The binder covered a mixed surface on its target, a Tox-REase-2 domain-containing protein from Cyanophyceae. On one side lay a helical stretch rich in hydrophobic side chains, with a lysine among them. On the other lay polar loops and a nearby arginine. The binder was a nanobody of 115 residues.

Target sequence: MSESIENWIKALPKRSTPTYSQRYQFQIKYCGTEEIQVKDGGEQIWADGINTQTGELLEAKFVDNPTNSPYVSGSNIPPFIRTKIVNDVENEFRRYAAVINDPNTPVESLQVIVNIQEAVPFFENLLKKYNIQGHVVVRF

Starting nanobody: EVQLVESGGGLVQTGDSLRLSCAASGSTSGIDLMAWFRQAPGKQRELVARVESDGSINYADFAKVRFTISRDTAKQTVYLQMSSLRPEDTAVYYCAVLSDDSLYWGQGTQVTVSS

Structure prediction before any mutation:
């Protein structure tokens, strides 16, 4: 399993776009320093990381301000901005679903890593909506 | 993290023009949208205009004819050109920036239009 995933990763595009932002620092702390472009027949997405031992794709979602976050129920964000961010994230999860559910990829699940508990229900609902095996964890 | 510096507000007379500016600095590579909102006393904050990273522009109905939003992508600065100002345009005007799924607000700049 892990050696098959490691061989698969060798052929995939990788990128690193370092910044000083808290979002990027959170991402590299829990997902690694390189994003990996994973693919199936017709979809592709830049994953924040891959756990080669488990076949988990890794996605970090950092909430800077809970009072303005679309990922927090009841937050004070303008409706059109909430809609825009939610649509973008749903497209991301649709693409993750295509890759993970493709029997020809060695990756089998998605771990979503968030920095606040209040964001967990939003991402758990997305995993269910798009039929993605995986779970959400809170990290600080 | 994004810092916003607004300028250009002031006291003007009916029929005057003003140009508002909002410069974004800090971690600006992830800016997806820049916008102007306004809030008159006792009213809710409302969208005036927005510009997305792909160049798409949207105006509130009251702004379509008299206001123009523009963006200098090299400076990460958004402008609001306001023409034919009326007393009902009196408000605090706020710059907003969406970057990396985080929404940032400026401190606001007062525009007051006298008769």
């Amino acid at each position: 399993m892990s050696e098959s995933i490691e061989n698969w990763i060798k052929a995939l595009p990788k990128r690193s776009t370092p910044t000083y932002s808290q979002r990027y620092q959170f991402q590299i702390k829990y997902c690694g320093t390189e994003e990996i472009q994973v693919k199936d027949g017709g979809e592709q997405i830049w994953a924040d990381g891959i756990n080669t031992q488990t076949g988990e794709l890794l996605e970090a979602k950092f909430v800077d301000n809970p009072t303005n976050s679309p990922y927090v129920s009841g937050s004070n964000i303008p409706p059109f901005i909430r809609t825009k961010i939610v649509n973008d994230v749903e497209n991301e999860f649709r693409r993750y679903a295509a890759v993970i559910n493709d029997p020809n990829t060695p990756v089998e699940s998605l771990q979503v890593i968030v920095n606040i508990q209040e964001a967990v229900p939003f991402f758990e609902n997305l995993l269910k909506k798009y039929n993605i095996q995986g779970h959400v964890v809170v990290r600080f | 993290e994004v810092q916003l510096v607004e300028s250009g507000g002031g006291l003007v007379q009916t029929g005057d023009s003003l140009r508002l500016s909002c410069a974004a600095s800090g971690s600006t590579s992830g800016i997806d949208l820049m916008a102007w909102f306004r809030q008159a006393p006792g009213k809710q904050r409302e969208l005036v205009a927005r510009v997305e990273s792909d160049g798409s522009i949207n105006y509130a109905d009251f702004a379509k004819v008299r206001f123009t939003i523009s963006r200098d992508t090299a400076k990460q600065t958004v402008y609001l050109q306001m023409s034919s100002l009326r007393p009902e345009d009196t408000a605090v005007y706020y710059c907003a920036v969406l970057s990396d799924d985080s929404l940032y607000w400026g401190q606001g700049t007062q525009v007051t239009v006298s008769s």

All structures and outcomes here were computed, and no affinity was measured. Residues are numbered sequentially along each chain, without an antibody numbering scheme.

In the starting model, the binder's F37, L47, R50, L98, L103 and W105 lay against the target patch formed by P78, F80, I81, K84 and I85. The binder's D32 and E52 paired with the target's K84, while its CDR3 loop reached the target's R23, D64 and Y71.

The first candidate made the change R50K in CDR2, and the modelled interaction stayed about as strong as in the starting design. Lysine rested on the target's F80 as arginine had, and the binder's Y104 picked up packing against the target's D64. Both side chains are long and positively charged, so they plausibly served alike beside the aromatic ring. The change was not kept.

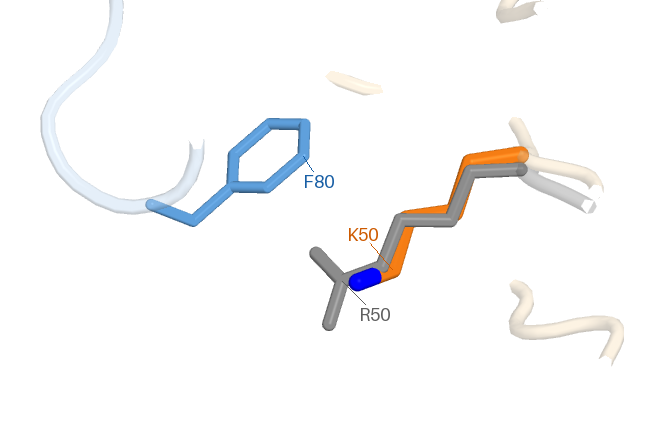
R50K beside the target's F80, with the old side chain in gray, the new one in orange and target residues in blue. Dashes in these pictures mark polar contacts in a single prediction; some don't hold up in repeat predictions, and the text doesn't count them.

Y104R, in CDR3, left computed binding essentially level. The tyrosine's hydrogen bond to the target's D64 became a salt bridge. The binder's S102 also gained a hydrogen bond to D64, while its D101 stopped packing on the target's Y71. An exposed charge pair may be worth little more than the hydrogen bond it replaces, and the starting design remained the best so far.

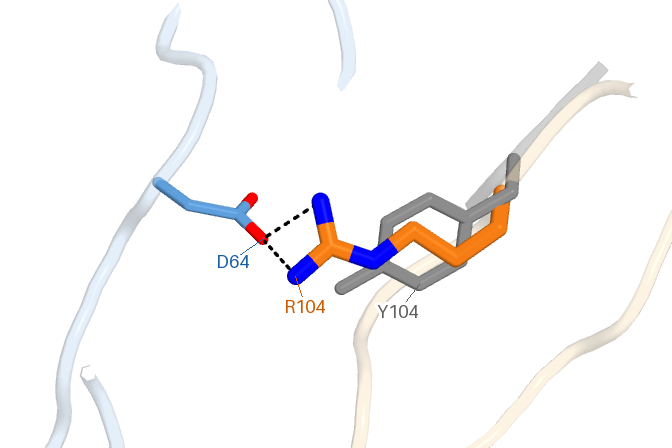
Y104R with the target's D64.

With L33D in CDR1, computed binding went down. Leucine had only grazed the target's F80 and K84, whereas aspartate packed against K84 and formed a salt bridge with it. The new contacts alone did not explain the loss. Possibly the cost of drawing a carboxylate out of water at the edge of a hydrophobic patch outweighed the pairing. Leucine stayed.

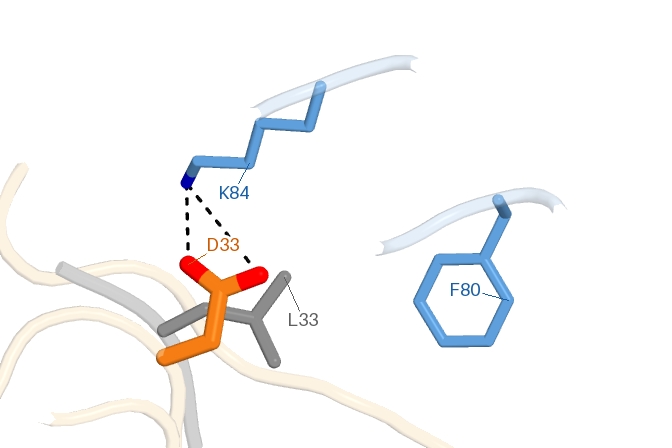
L33D with the target's F80 and K84.

The neighboring CDR1 change D32P made no appreciable difference to predicted affinity. Aspartate had paired with the target's K84 but also sat near the like charge of its D88, and proline made no lasting contact. The binder's L33 settled onto the target's F80, but its D101 left the target's Y71 and approached D88, and its Y104 lost the hydrogen bond to D64. Gains and losses may have cancelled, and the proline was not carried forward.

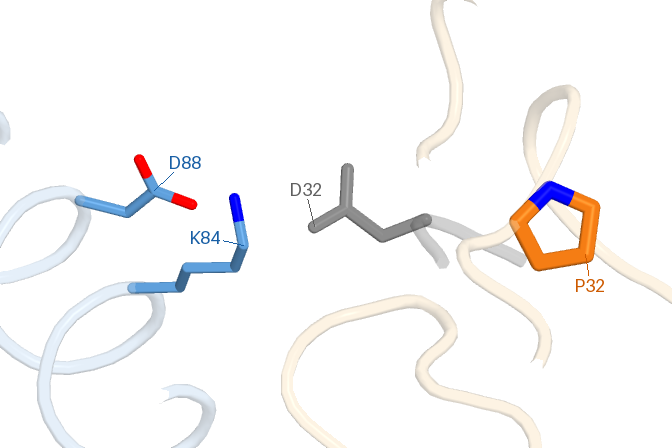
D32P with the target's K84 and D88.

E52W in CDR2 brought a predicted gain. Glutamate had formed a salt bridge with the target's K84, and tryptophan instead packed against both K84 and F80. The binder's L33 also came to rest on the target's F80 and I81, although its D101 lost packing on Y71. A broad indole ring can cover both a phenyl ring and the hydrocarbon stem of a lysine, which probably suited this patch better than a charge did. This became the best design so far.

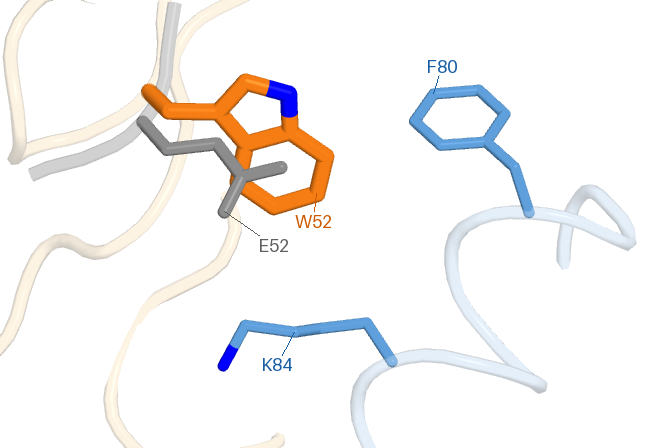
E52W with the target's F80 and K84.

On that background, R50E in CDR2 made the modelled interaction much weaker. Glutamate still lay against the target's F80, and the binder's L103 even added a contact with the target's I77, so lost packing was not the evident cause. Since lysine had been tolerated here, charge was the likelier explanation: the face of an aromatic ring favors a cation over a carboxylate. Arginine was retained.

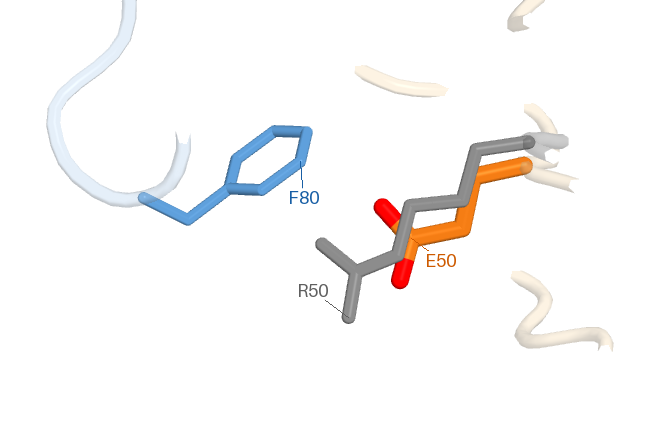
R50E with the target's F80.

D100E, in CDR3, was expected to enhance affinity. Aspartate had packed on the target's R23 and shared a backbone hydrogen bond with it, whereas glutamate formed a salt bridge. Next door, the binder's D101 paired with R23 and recovered its packing on the target's Y71, while letting go of I85. The extra methylene may have let the loop sit more comfortably against R23, though the contacts could not separate that from the charge pairing. E100 joined W52 in the best design so far.

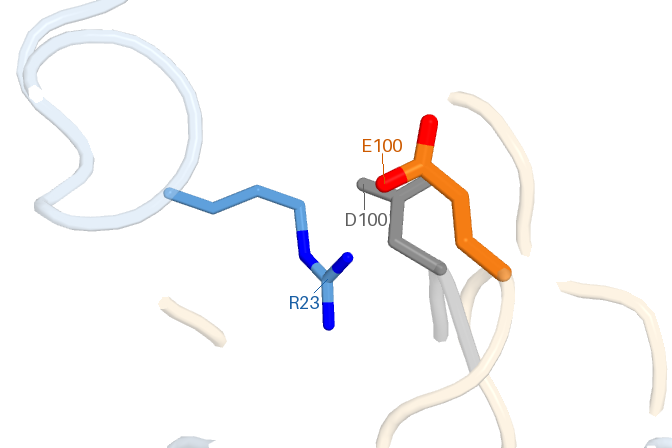
D100E with the target's R23.

The CDR2 change R50K was then made with W52 and E100 present, and predicted binding hardly moved. Lysine again took over the arginine's contact with the target's F80, with nothing else gained or lost. This supported the view that either long cation would serve, and R50 stayed in place.

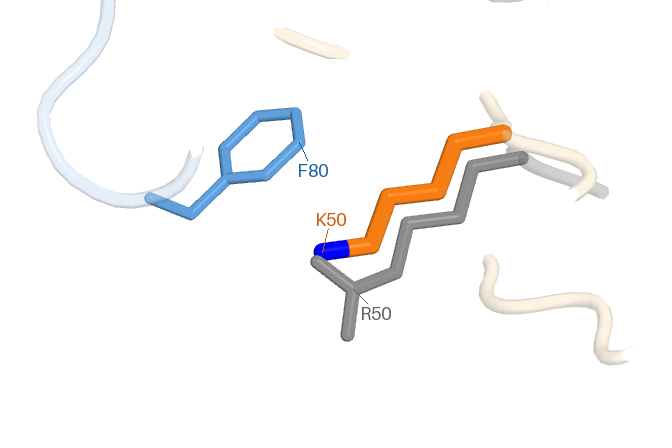
R50K with the target's F80.

A predicted loss followed from D101F in CDR3. Aspartate had paired with the target's R23 and had both hydrogen bonded to and packed on Y71. Phenylalanine lay instead against the target's I85, D88, V89 and E92. The binder's E1 also lost its hydrogen bond to the backbone of the target's Q22, and its D32 lost the salt bridge to K84. Wider packing, partly against acidic residues, apparently did not repay the polar contacts given up, and the change was dropped.

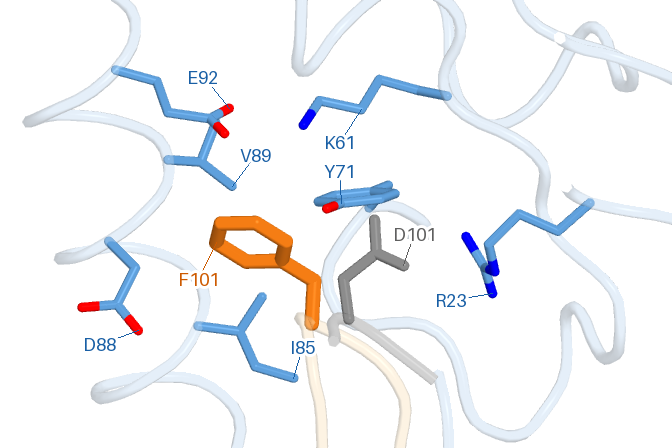
D101F with the target's R23, K61, Y71, I85, D88, V89 and E92.

The modelled interaction got stronger with S102N, also in CDR3. Serine had hydrogen bonded to the target's R23 and D64. Asparagine bonded to the target backbone at F62 and D64 and packed against D64. An amide can both donate and accept hydrogen bonds, which probably made it a good match for the exposed backbone of this loop.

Other contacts shifted too. The binder's E1 exchanged an unfavorable approach to the target's D64 for a backbone hydrogen bond, and its D32 no longer sat close to D88. The binder's S27 and E100 gained packing on the target's S21 and R23 respectively, while its D101 gave up the salt bridge to R23. The best design so far now carried W52, E100 and N102.

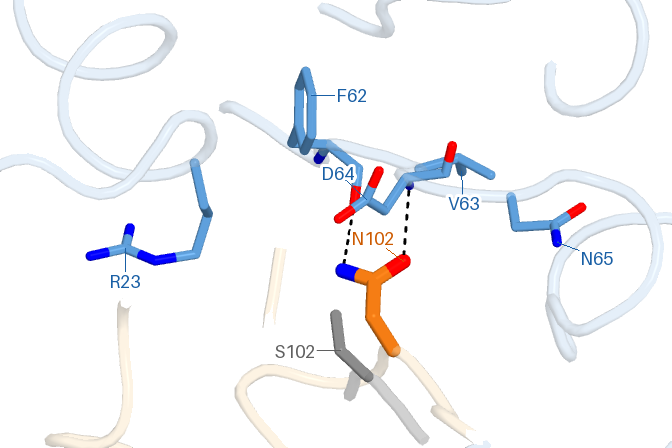
S102N with the target's R23, F62, V63, D64 and N65.

Computed binding was roughly unchanged by E100L in CDR3. Leucine kept the packing on the target's R23 without the salt bridge, and the binder's D101 lost contact with the target's I85. Charge at position 100 therefore seemed dispensable in this background, with nonpolar contact along the arginine able to substitute. That also cautioned against crediting the earlier predicted gain from D100E to its salt bridge alone. Glutamate was kept.

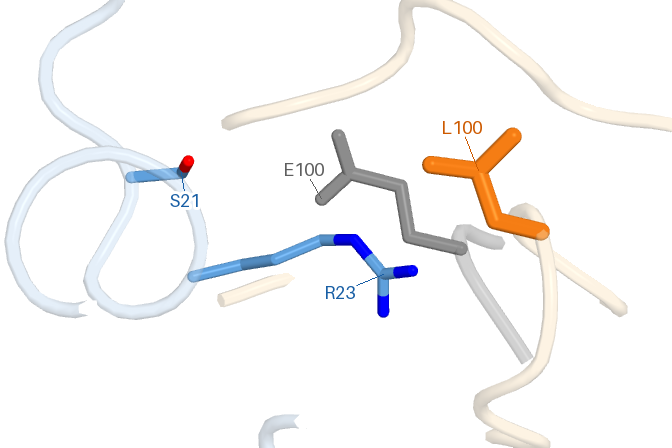
E100L with the target's S21 and R23.

L33F in CDR1 was expected to reduce affinity. Leucine had packed on the target's F80 and I81, but phenylalanine kept only I81, and the binder's W52 lost its own contact with F80. The larger, rigid ring may have disturbed the way positions 33 and 52 fitted together around F80. It was not adopted.

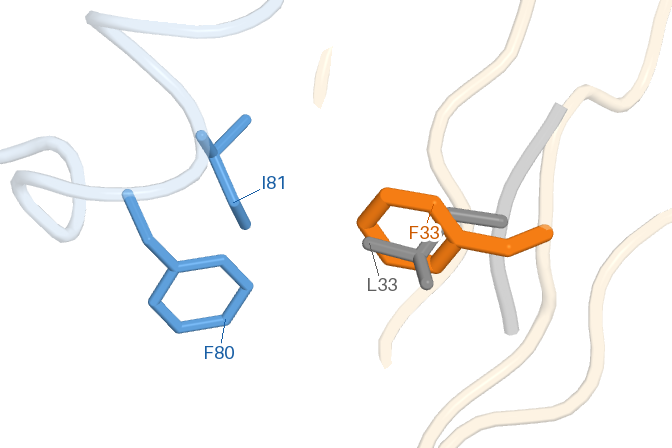
L33F with the target's F80 and I81.

S29Q, further out in CDR1, gave neither a predicted gain nor a predicted loss of note. Serine had brushed the target's T19, and glutamine only brushed P18 and T19. The position was probably too peripheral for a longer polar side chain to matter, so serine remained.

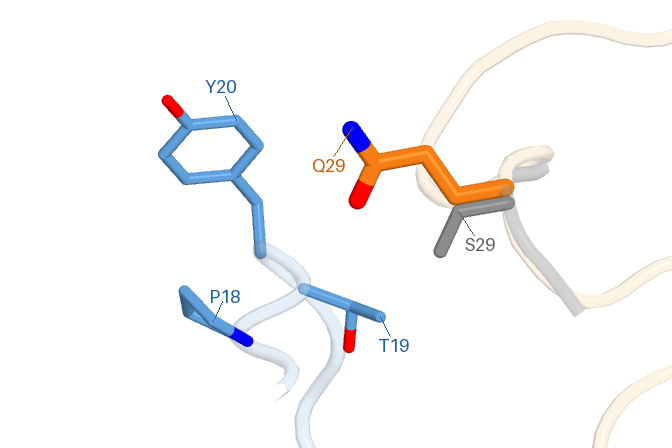
S29Q with the target's P18, T19 and Y20.

Computed binding fell sharply with N102R in CDR3. Arginine formed a salt bridge with the target's D64, but it gave up asparagine's backbone hydrogen bonds and pressed against the like-charged R23 of the target. The binder's E1 lost its hold on the target's Q22 and D64. The binder's D32 and D101 both ended up near the target's D88, although its L98 gained packing on K84. This site between opposite charges seemed to suit a compact, neutral polar group, and N102 stayed.

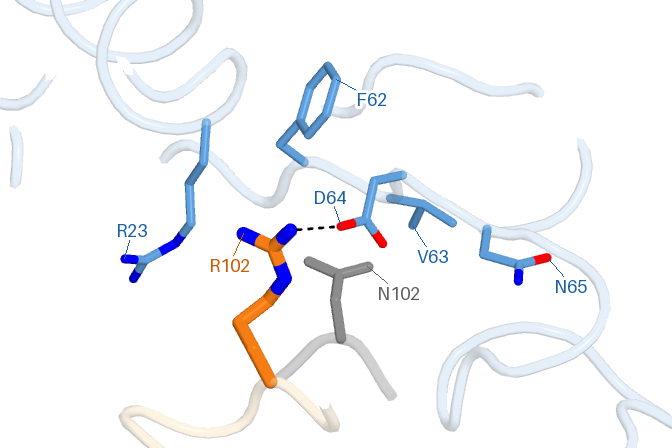
N102R with the target's R23, F62, V63, D64 and N65.

L33R in CDR1 produced a large predicted loss. Leucine had rested on the target's F80 and I81, but with arginine the complex could not be modelled reliably, so no new contacts could be assigned. A long cation would plausibly be unwelcome beside those hydrophobic residues and the target's K84. The change was discarded.

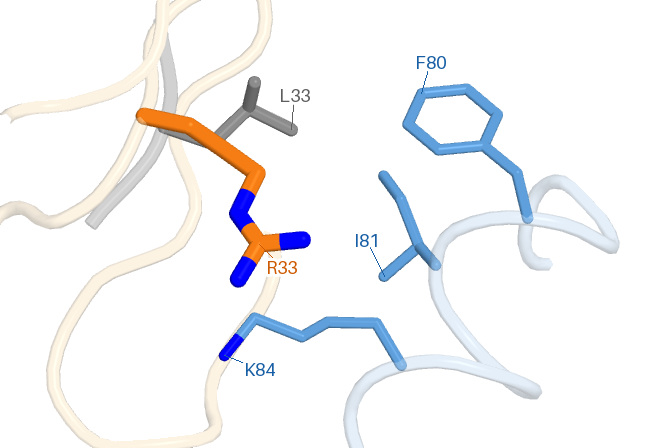
L33R, laid onto the earlier design's pose, with the target's F80, I81 and K84.

The best design overall combined E52W, D100E and S102N. Its predicted binding was far stronger than that of the starting nanobody, and its interface was modelled with confidence.

Final nanobody: EVQLVESGGGLVQTGDSLRLSCAASGSTSGIDLMAWFRQAPGKQRELVARVWSDGSINYADFAKVRFTISRDTAKQTVYLQMSSLRPEDTAVYYCAVLSEDNLYWGQGTQVTVSS

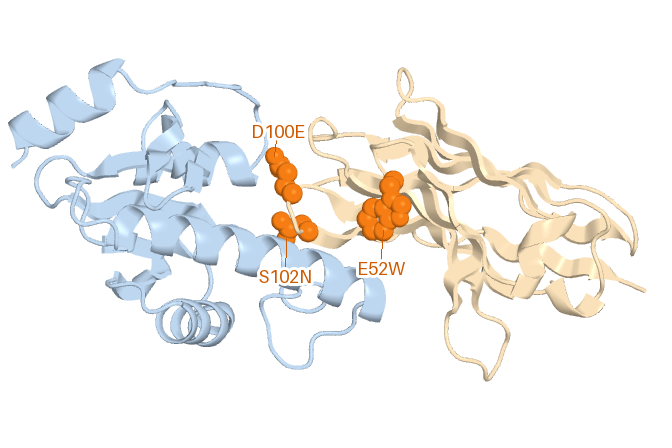
The whole final complex, with the target in pale blue, the binder in pale orange and the side chains that differ from the start as orange spheres.

The predictions favored close, largely nonpolar coverage of the target's P78, F80, I81 and I85. The binder's F37, L47, L98, L103 and W105 supplied much of it, though they were never varied. Around the target's F80, the preferred binder residues were a large aromatic at 52, a long cation at 50 and leucine at 33. On the polar side, the predictions favored asparagine at binder position 102 for the backbone of the target's F62 and D64, and aspartate at 101 for its Y71. Glutamate or leucine served at 100 against the target's R23, and tyrosine or arginine at 104 against its D64. Binder positions 29 and 32 tolerated the changes tried.

The models argued against an acid at binder position 50, a charge or a bulky ring at 33, phenylalanine at 101 and arginine at 102. A new salt bridge was by itself a poor guide on this surface, where the predictions favored well-fitted packing around the target's F80 and hydrogen bonds to its loop backbone.